# Editing a minibinder against a HicB family antitoxin

The starting design is a 91-residue minibinder that lies across a strand and a helix of its target, a type II toxin-antitoxin system HicB family antitoxin from Spirosomataceae. The target sequence may represent a single domain.

Target: MDNRTYRVVISKDSEGGYIADIPTLKHCVSYGETIEEAMQNIKEALEGVLIVREEEGLSIPDDSNVLEYSISVPSTLLMHSANSLTTA

Starting design: MKRLRVKLEAKKESDVFRVLLNEREKLEELVKEKLPNAEKGLIEAEVKFYDGDEEEPEYFRYVFHNGKVSAPWYVEEIDPEEFEGEEEVEQ

Here is the predicted structure of the unmutated complex.
């Protein structure tokens, strides 16, 4: 029942597809053409990174004690865009 | 742990993961051929770029397990001399 937990950050790639990374594990990065594929691939990459770090005697941190929080603020440019309804 | 080292090419850096993911079937066959008794191990890949860039190669790893090759991940550094002295397959 005890698991190691990691935050995954998914970013849309400018040339298509999605980049997934795990900030807590440097260079643990993968890719997928869809979000679902990127999530599957980063999970597989994570397993490999952990195997190698354990073999090398490196620390294996995780995100068990990390709280993730998002804050949104208004964009002043968006608040002023009401007069641009002619372009939609 | 068993390691298989391969050299691959990609057109440019933005294509690297697509190349790596697409090569997995060939890599599964290569593991079966070169390491038929290994149930688990690593594949280390050196990727060079051919579209006029002068960038240095990038390095990646996969895990293989029971004939399946995982998604790859980036590694910061693999000694380039190890690639010159190890079994290589160019794809």
């Amino acid at each position: 029942m005890d698991n190691r937990t990691y935050r995954v950050v998914i970013s849309k790639d400018s040339e298509g597809g999605y980049i997934a990374d795990i900030p807590t594990l440097k260079h643990c990065v993968s890719y997928g053409e869809t979000i679902e594929e990127a999530m599957q691939n980063i999970k597989e990459a994570l397993e490999g990174v952990l195997i190698v770090r354990e073999e090398e005697g490196l620390s294996i941190p995780d995100d068990s004690n990390v709280l993730e929080y998002s804050i949104s603020v208004p964009s002043t440019l968006l608040m002023h865009s009401a007069n641009s309804l002619t372009t939609a | 742990m068993k390691r298989l080292r391969v050299k691959l090419e990609a057109k440019k850096e933005s294509d690297v993961f697509r190349v790596l993911l697409n090569e997995r079937e060939k890599l599964e066959e290569l593991v079966k051929e070169k390491l038929p008794n290994a149930e688990k191990g690593l594949i280390e890949a050196e990727v060079k770029f051919y579209d006029g860039d002068e960038e240095e190669p990038e390095y990646f790893r996969y895990v293989f397990h029971n004939g399946k090759v995982s998604a790859p991940w980036y590694v910061e550094e693999i000694d380039p001399e190890e690639f010159e002295g190890e079994e290589e397959v160019e794809q």

All structures here are computer models, and every effect on binding is predicted from them rather than measured.

The binder's first helix sets Phe17, Arg18 and Leu21 against the target strand running from Val29 to Tyr31. A binder loop carrying Ala71, Pro72 and Trp73 reaches both that strand and the target helix, then continues past the target's His27. Farther along the target helix, the binder's Val63 and Leu42 meet Gly48 and Val52, respectively.

Each trial edits the best design so far, called the reference. Edits come in pairs, so an outcome belongs to the pair.

## Trial 1: K12R/L21I

The binder's Lys12 forms a salt bridge with the target's Glu15, and Leu21, in the first helix, rests on the target's Tyr31. The variant is predicted to bind far more weakly and cannot be placed reliably on the target. Both edits look conservative, but arginine spreads its charge differently, and isoleucine branches closer to the backbone, which may spoil the fit against the ring.

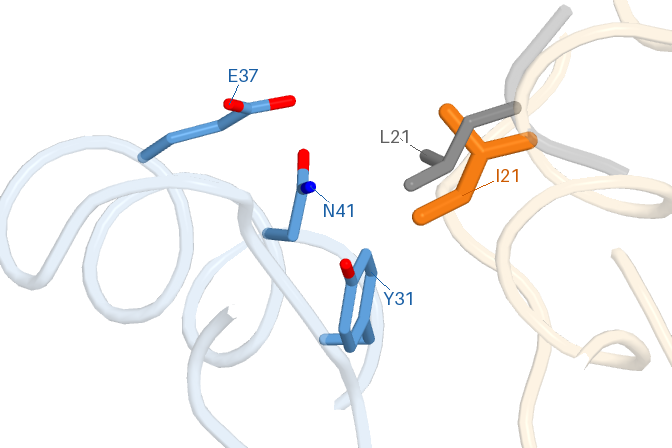
L21I beside the target's Tyr31, Glu37 and Asn41, with the old side chain gray, the new one orange and target residues blue. Only one of the repeated predictions is pictured each time, with dashes for its possible hydrogen bonds; the description keeps to bonds found in a majority of the models.

## Trial 2: L21E/E76H

Leu21 covers the target's Tyr31, while Glu76, in a binder loop, hydrogen-bonds to the target's His27. Predicted affinity falls, and the binding mode becomes uncertain. A carboxylate is probably a poor substitute for leucine against an aromatic ring, though the change at 76 may also contribute.

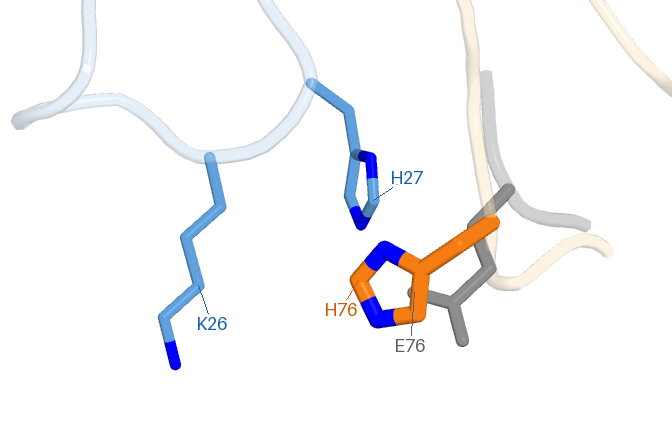
E76H with the target's Lys26 and His27.

## Trial 3: F17V/Y74F

The binder's Phe17 spans the target's Val29, Ser30 and Tyr31, and Tyr74 leans on the target's His27. This pair is predicted to destabilize the complex. Val17 reaches only Tyr31. Phe74 stays against His27 and adds a backbone hydrogen bond to it, but the binder's Glu76 loses its own bond to that histidine. Reduced coverage of the strand is a likely cost.

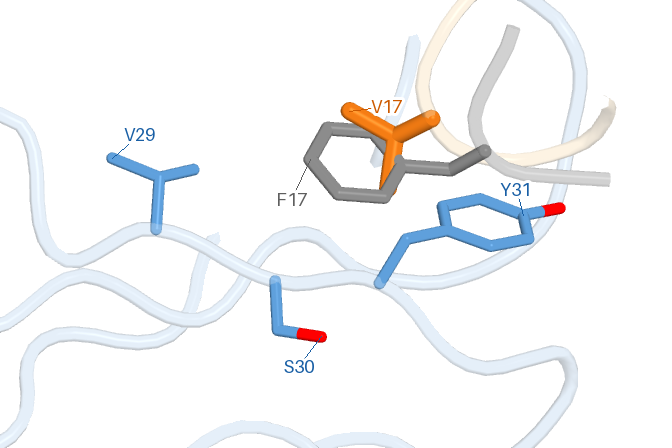
F17V with the target's Val29, Ser30 and Tyr31.

## Trial 4: K40L/E76P

Lys40, on the binder's second strand, only grazes the target's Ile51, and Glu76 hydrogen-bonds to the target's His27. The result is a better predicted binder and becomes the reference. Leu40 settles against Ile51, while Pro76 keeps contact with His27 without the hydrogen bond. Leucine plausibly suits its nonpolar neighbor better than lysine does, and proline may steady the loop.

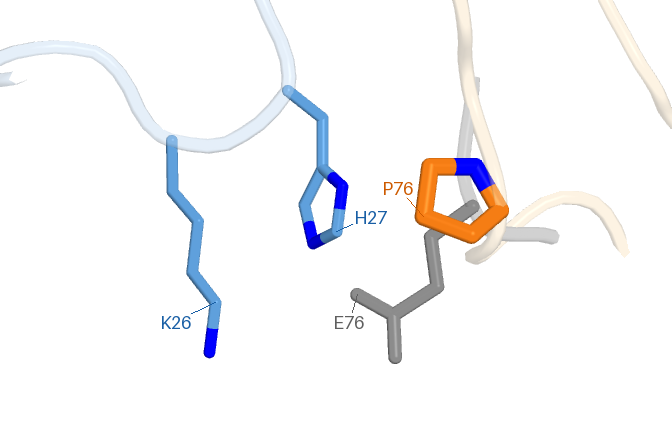
E76P with the target's Lys26 and His27.

## Trial 5: L21F/L40E

Both edits replace binder leucines, Leu21 against the target's Tyr31 and Leu40 against its Ile51. Predicted affinity falls sharply, and no dependable arrangement of the complex emerges. Phenylalanine may be too bulky for its site, and glutamate brings charge to a nonpolar contact. Either could be responsible.

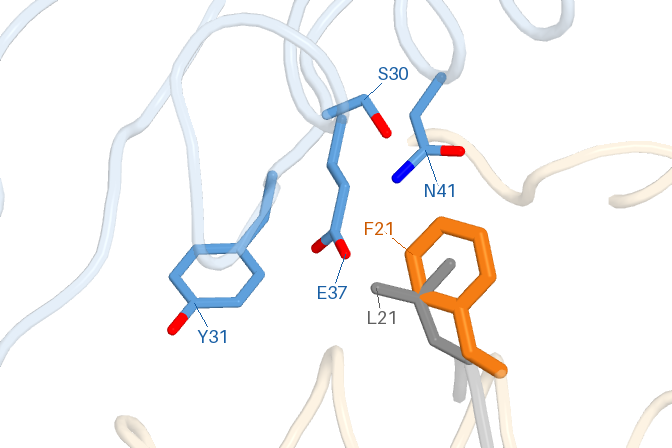
L21F among the target's Ser30, Tyr31, Glu37 and Asn41.

## Trial 6: K12M/F17V

The binder's Lys12 pairs with the target's Glu15, and Phe17 lies along the target strand. These edits are predicted to be very harmful, leaving the binder's position unresolved. Methionine cannot form a salt bridge, and valine covered less of the strand in trial 3, so two neighboring supports may weaken together.

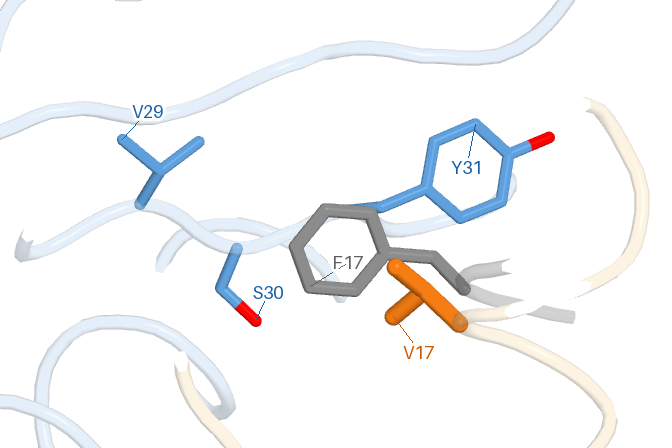
F17V against the target strand at Val29, Ser30 and Tyr31.

## Trial 7: M1R/R3K

At the binder's N-terminus, Met1 rests against the target's Glu55, and Arg3 forms a salt bridge with its Glu56. The variant is predicted to bind more weakly. Arg1 only brushes Glu55, and Lys3 finds no lasting partner. Positive charge alone seems insufficient near these glutamates, perhaps because reach and geometry also matter.

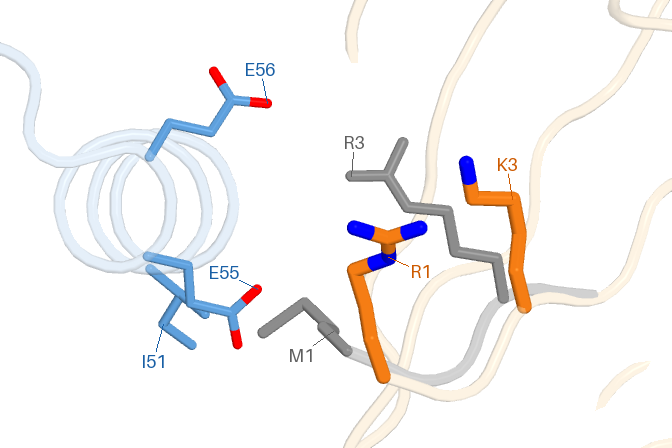
M1R and R3K near the target's Ile51, Glu55 and Glu56.

## Trial 8: K12R/L42Y

Lys12 bridges to the target's Glu15, and Leu42, on the binder's second strand, contacts the target's Val52. The pair is predicted to destabilize the complex severely. Both contacts survive, although the binder's Ala71 no longer nestles against the target's Glu44. Tyrosine's bulk might shift the binder, but the contacts do not explain so large a loss. K12R has now appeared in two large losses, never alone.

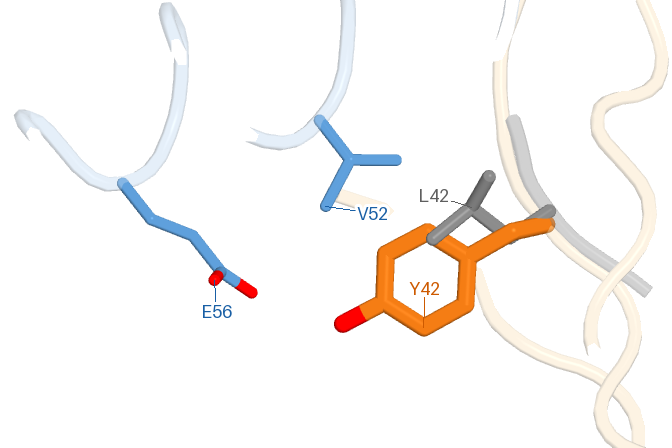
L42Y with the target's Val52 and Glu56.

## Trial 9: R3N/V63A

The binder's Arg3 pairs with the target's Glu56, and Val63, on the third strand, sits over the target's Gly48. This variant is a poorer predicted binder. Asn3 loses the salt bridge, while Ala63 still touches Gly48. Glycine leaves a hollow on a helix surface, which alanine probably fills less well than valine.

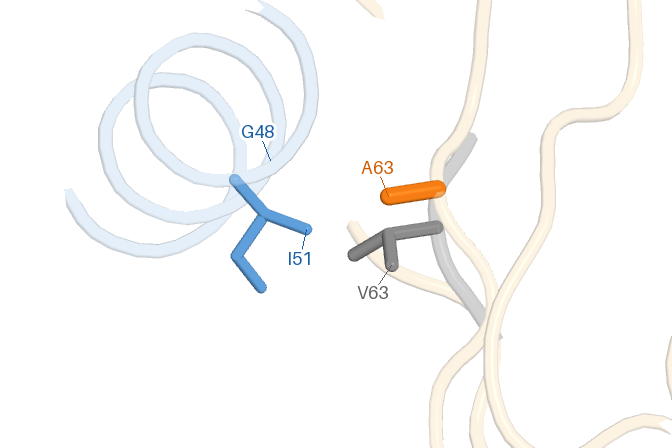
V63A with the target's Gly48 and Ile51.

## Trial 10: R61K/Y74N

Arg61, on the binder's third strand, makes glancing contact with the target's Val52, and Tyr74 lies against its His27. Predicted affinity drops steeply. Lys61 has no persistent contact, and Asn74 only skims the target's His27 and Val29. Looser packing at 74 may matter, but the effect of losing Arg61 cannot be separated from it.

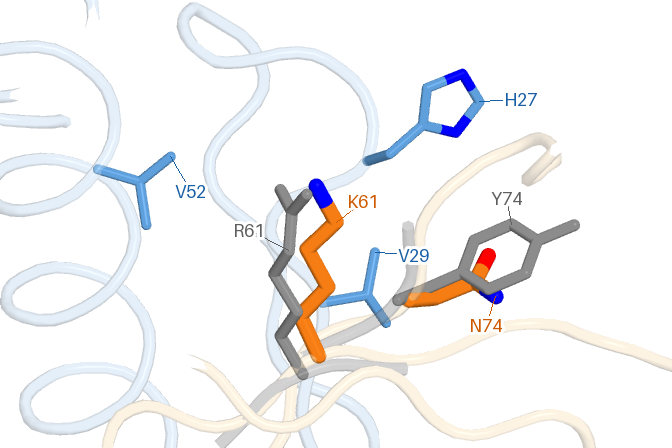
Y74N and R61K with the target's His27, Val29 and Val52.

## Trial 11: F17W/V63L

Phe17 covers the target's Val29 through Tyr31, and Val63 faces its Gly48. The variant is predicted to bind more tightly and takes over as the reference. Trp17 retains the strand contacts and extends to the target's Ile19, while Leu63 reaches the target's Glu47 and Ile51 as well as Gly48. The binder's Arg18 also lies closer against the target's Glu33. Both larger side chains appear to fill available space, consistent with the losses in pairs that shrank them.

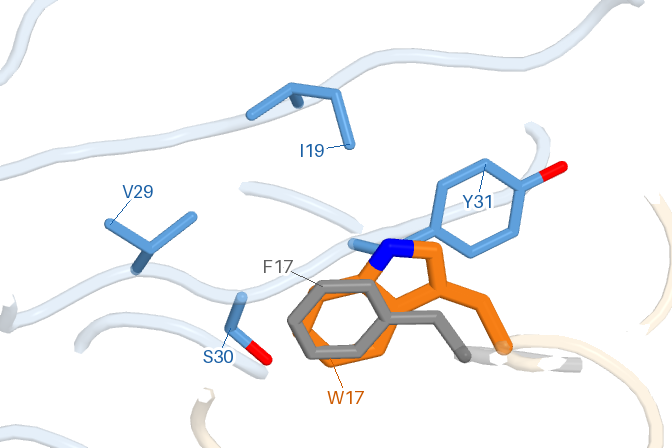
F17W with the target's Ile19, Val29, Ser30 and Tyr31.

## Trial 12: R18L/A71E

The binder's Arg18 hydrogen-bonds to the target's Tyr31 and forms a salt bridge with its Glu33. Ala71 tucks against the target's Asn41 and Glu44, bonding to the latter through its backbone. The variant is a much poorer predicted binder, with no trustworthy placement. Leucine cannot make arginine's polar interactions, and glutamate probably brings crowding and repulsion to an acidic site.

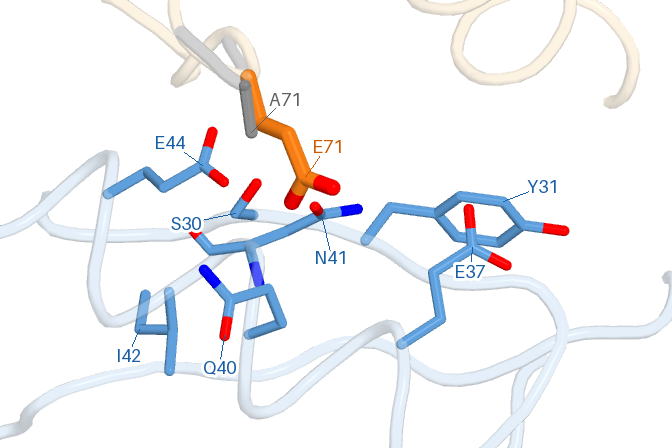
A71E, superimposed on the reference complex, near the target's Glu37, Asn41 and Glu44.

## Trial 13: Y74E/E77T

In the current reference, the binder's Tyr74 makes a backbone hydrogen bond with the target's Val29, and Glu77 hydrogen-bonds to its His27. The edits are predicted to be harmless but bring no clear gain, so the reference stays. Glu74 keeps the backbone bond, touches both target residues and hydrogen-bonds to His27, while Thr77 disengages. The binder's Arg3 also regains its bridge to the target's Glu56. Glu74 may simply take over the role of Glu77, and a ring at 74 seems dispensable here.

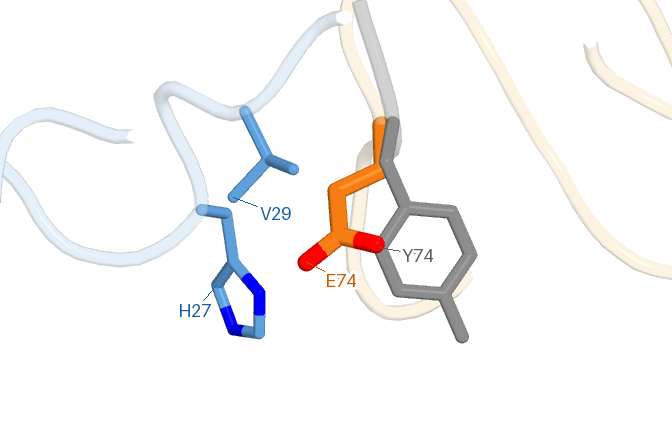
Y74E with the target's His27 and Val29.

## Trial 14: R18Y/P72T

Arg18 engages the target's Tyr31 and Glu33, and the backbone of the binder's Pro72 hydrogen-bonds to the target's Ser30. Predicted affinity falls a long way, and the docking becomes doubtful. Tyrosine can hydrogen-bond but cannot replace the salt bridge, and threonine may loosen a loop that proline held in shape.

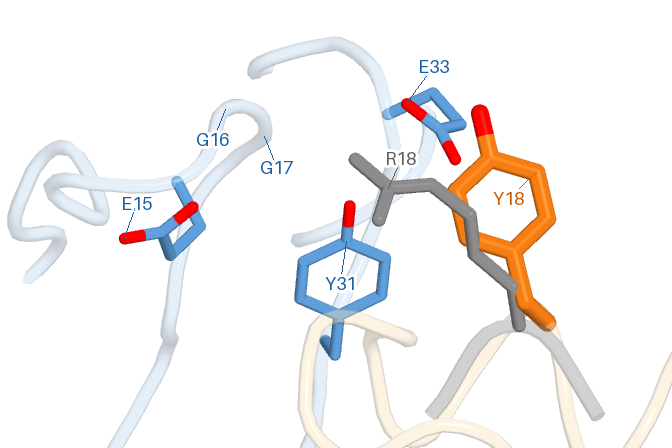
R18Y, overlaid on the reference complex, near the target's Glu15, Tyr31 and Glu33.

## Trial 15: L63I/S70D

The binder's Leu63 contacts the target's Glu47, Gly48 and Ile51, while Ser70, in the loop, lightly touches its Glu44. Predicted affinity is essentially unchanged, and the reference is kept. Ile63 retains Gly48 and Ile51, and the binder's Trp73 gains contact with the target's Val52. Asp70 presses against Glu44, placing like charge near it and Glu47. Added packing may offset that repulsion.

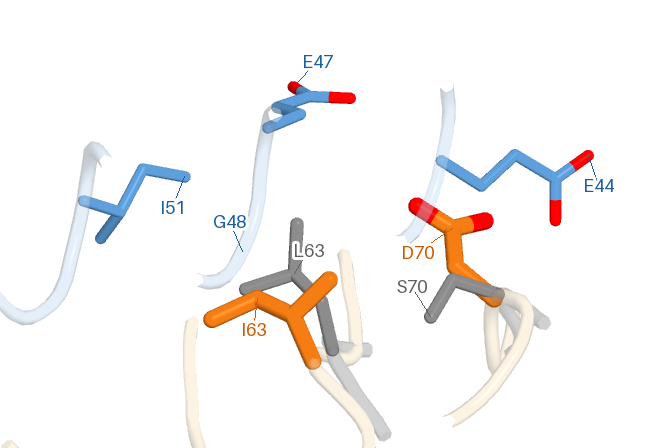
L63I and S70D with the target's Glu44, Glu47, Gly48 and Ile51.

## Trial 16: R61H/P76R

The binder's Arg61 sits at the fringe of the target's Val52, and Pro76 rests on its His27. The pair is predicted to be harmful. His61 makes no sustained contact, Arg76 trades packing for a backbone hydrogen bond to His27, and the binder's Arg18 loses its close fit with the target's Glu33. A more flexible loop is one possible cause, although both pairs that replace Arg61 have lowered predicted affinity.

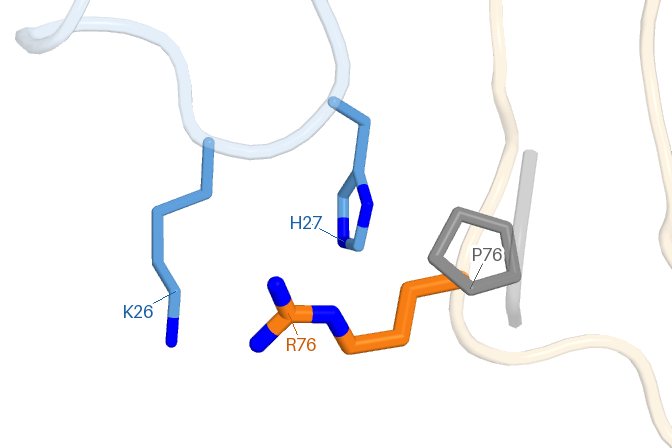
P76R with the target's Lys26 and His27.

## Trial 17: L40I/Q91K

The binder's Leu40 now only grazes the target's Ile51, and the C-terminal Gln91 has no regular target partner. The edits are predicted to be neutral and are not carried forward. Ile40 touches Ile51 just as lightly, and Lys91 remains unengaged. This marginal contact seems to accept either nonpolar isomer.

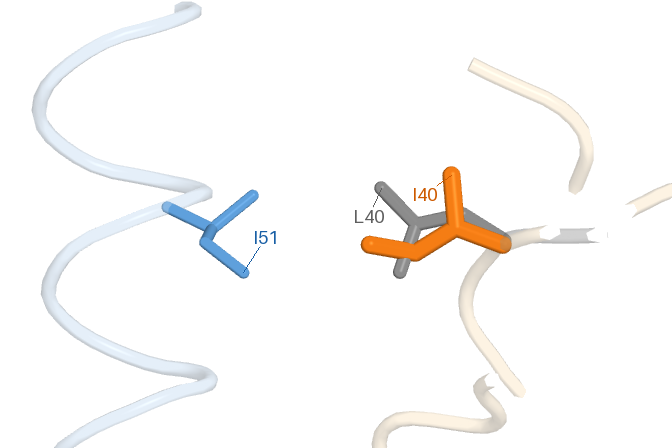
L40I with the target's Ile51.

## Trial 18: D15E/I78L

Neither Asp15, in the binder's first helix, nor Ile78, in a loop, holds a contact with the target. The pair is predicted to stabilize the complex, and this variant becomes the reference. The new residues make no steady target contacts either, so the interface offers no explanation. Glutamate generally favors helices more than aspartate does and might support the helix carrying Trp17 and Arg18.

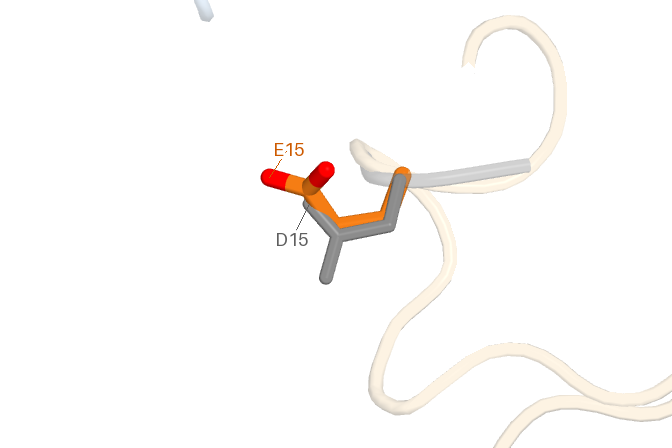
D15E on the binder, with no target residue close enough to draw.

## Trial 19: L8I/E46K

Leu8 and Glu46, on the binder's first and second strands, have no stable target contacts. Predicted affinity falls. Ile8 and Lys46 likewise stay out of the interface, so any cause is probably indirect, such as altered packing or charge balance within the binder.

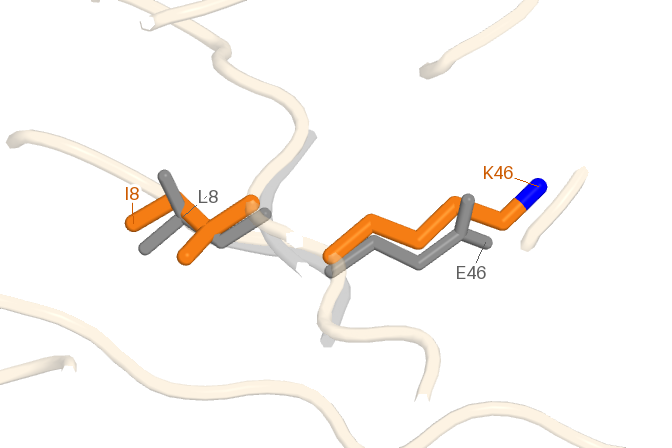
L8I and E46K on the binder, with no target residue within drawing range.

## The final design

The best design comes from trial 18 and carries D15E/F17W/K40L/V63L/E76P/I78L. It is predicted to bind far more tightly than the starting design, and its interface is modelled with confidence.

Final design: MKRLRVKLEAKKESEVWRVLLNEREKLEELVKEKLPNAELGLIEAEVKFYDGDEEEPEYFRYLFHNGKVSAPWYVPELDPEEFEGEEEVEQ

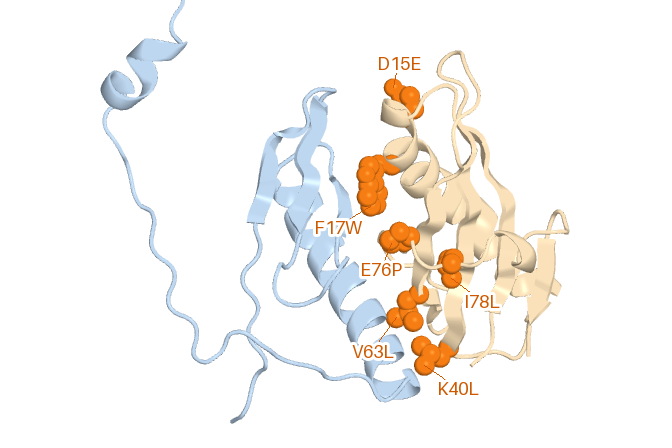
The final complex, with the target pale blue, the binder pale orange and side chains that differ from the start shown as orange spheres.

## What this target wants from a binder

Along the target strand, the predictions favor a large aromatic at binder position 17, with tryptophan covering the target's Ile19 and Val29 through Tyr31. They also favor keeping Arg18 for the target's Tyr31 and Glu33, and Leu21 for Tyr31. Every pair that replaces Lys12, Arg18 or Leu21 lowers predicted affinity, although none isolates a single edit.

Along the target helix, they favor medium-sized nonpolar side chains: leucine or isoleucine at binder positions 63 and 40, near the target's Gly48 and Ile51, and leucine at 42 against its Val52. The binder loop contributes a small Ala71 beside the target's Asn41 and Glu44, backbone bonds from Pro72 and Tyr74 to the target strand, and Pro76 against His27. Its Trp73 covers the target's Ala45, Gly48 and Val49, but is never varied.

The predictions argue against shrinking binder positions 17 and 63, putting glutamate at 21, 40 or 71, or putting aromatic bulk at 21 or 42. They also suggest retaining Arg3 and Arg61, since even conservative edits at or beyond the edge of this interface can accompany a fall in predicted affinity.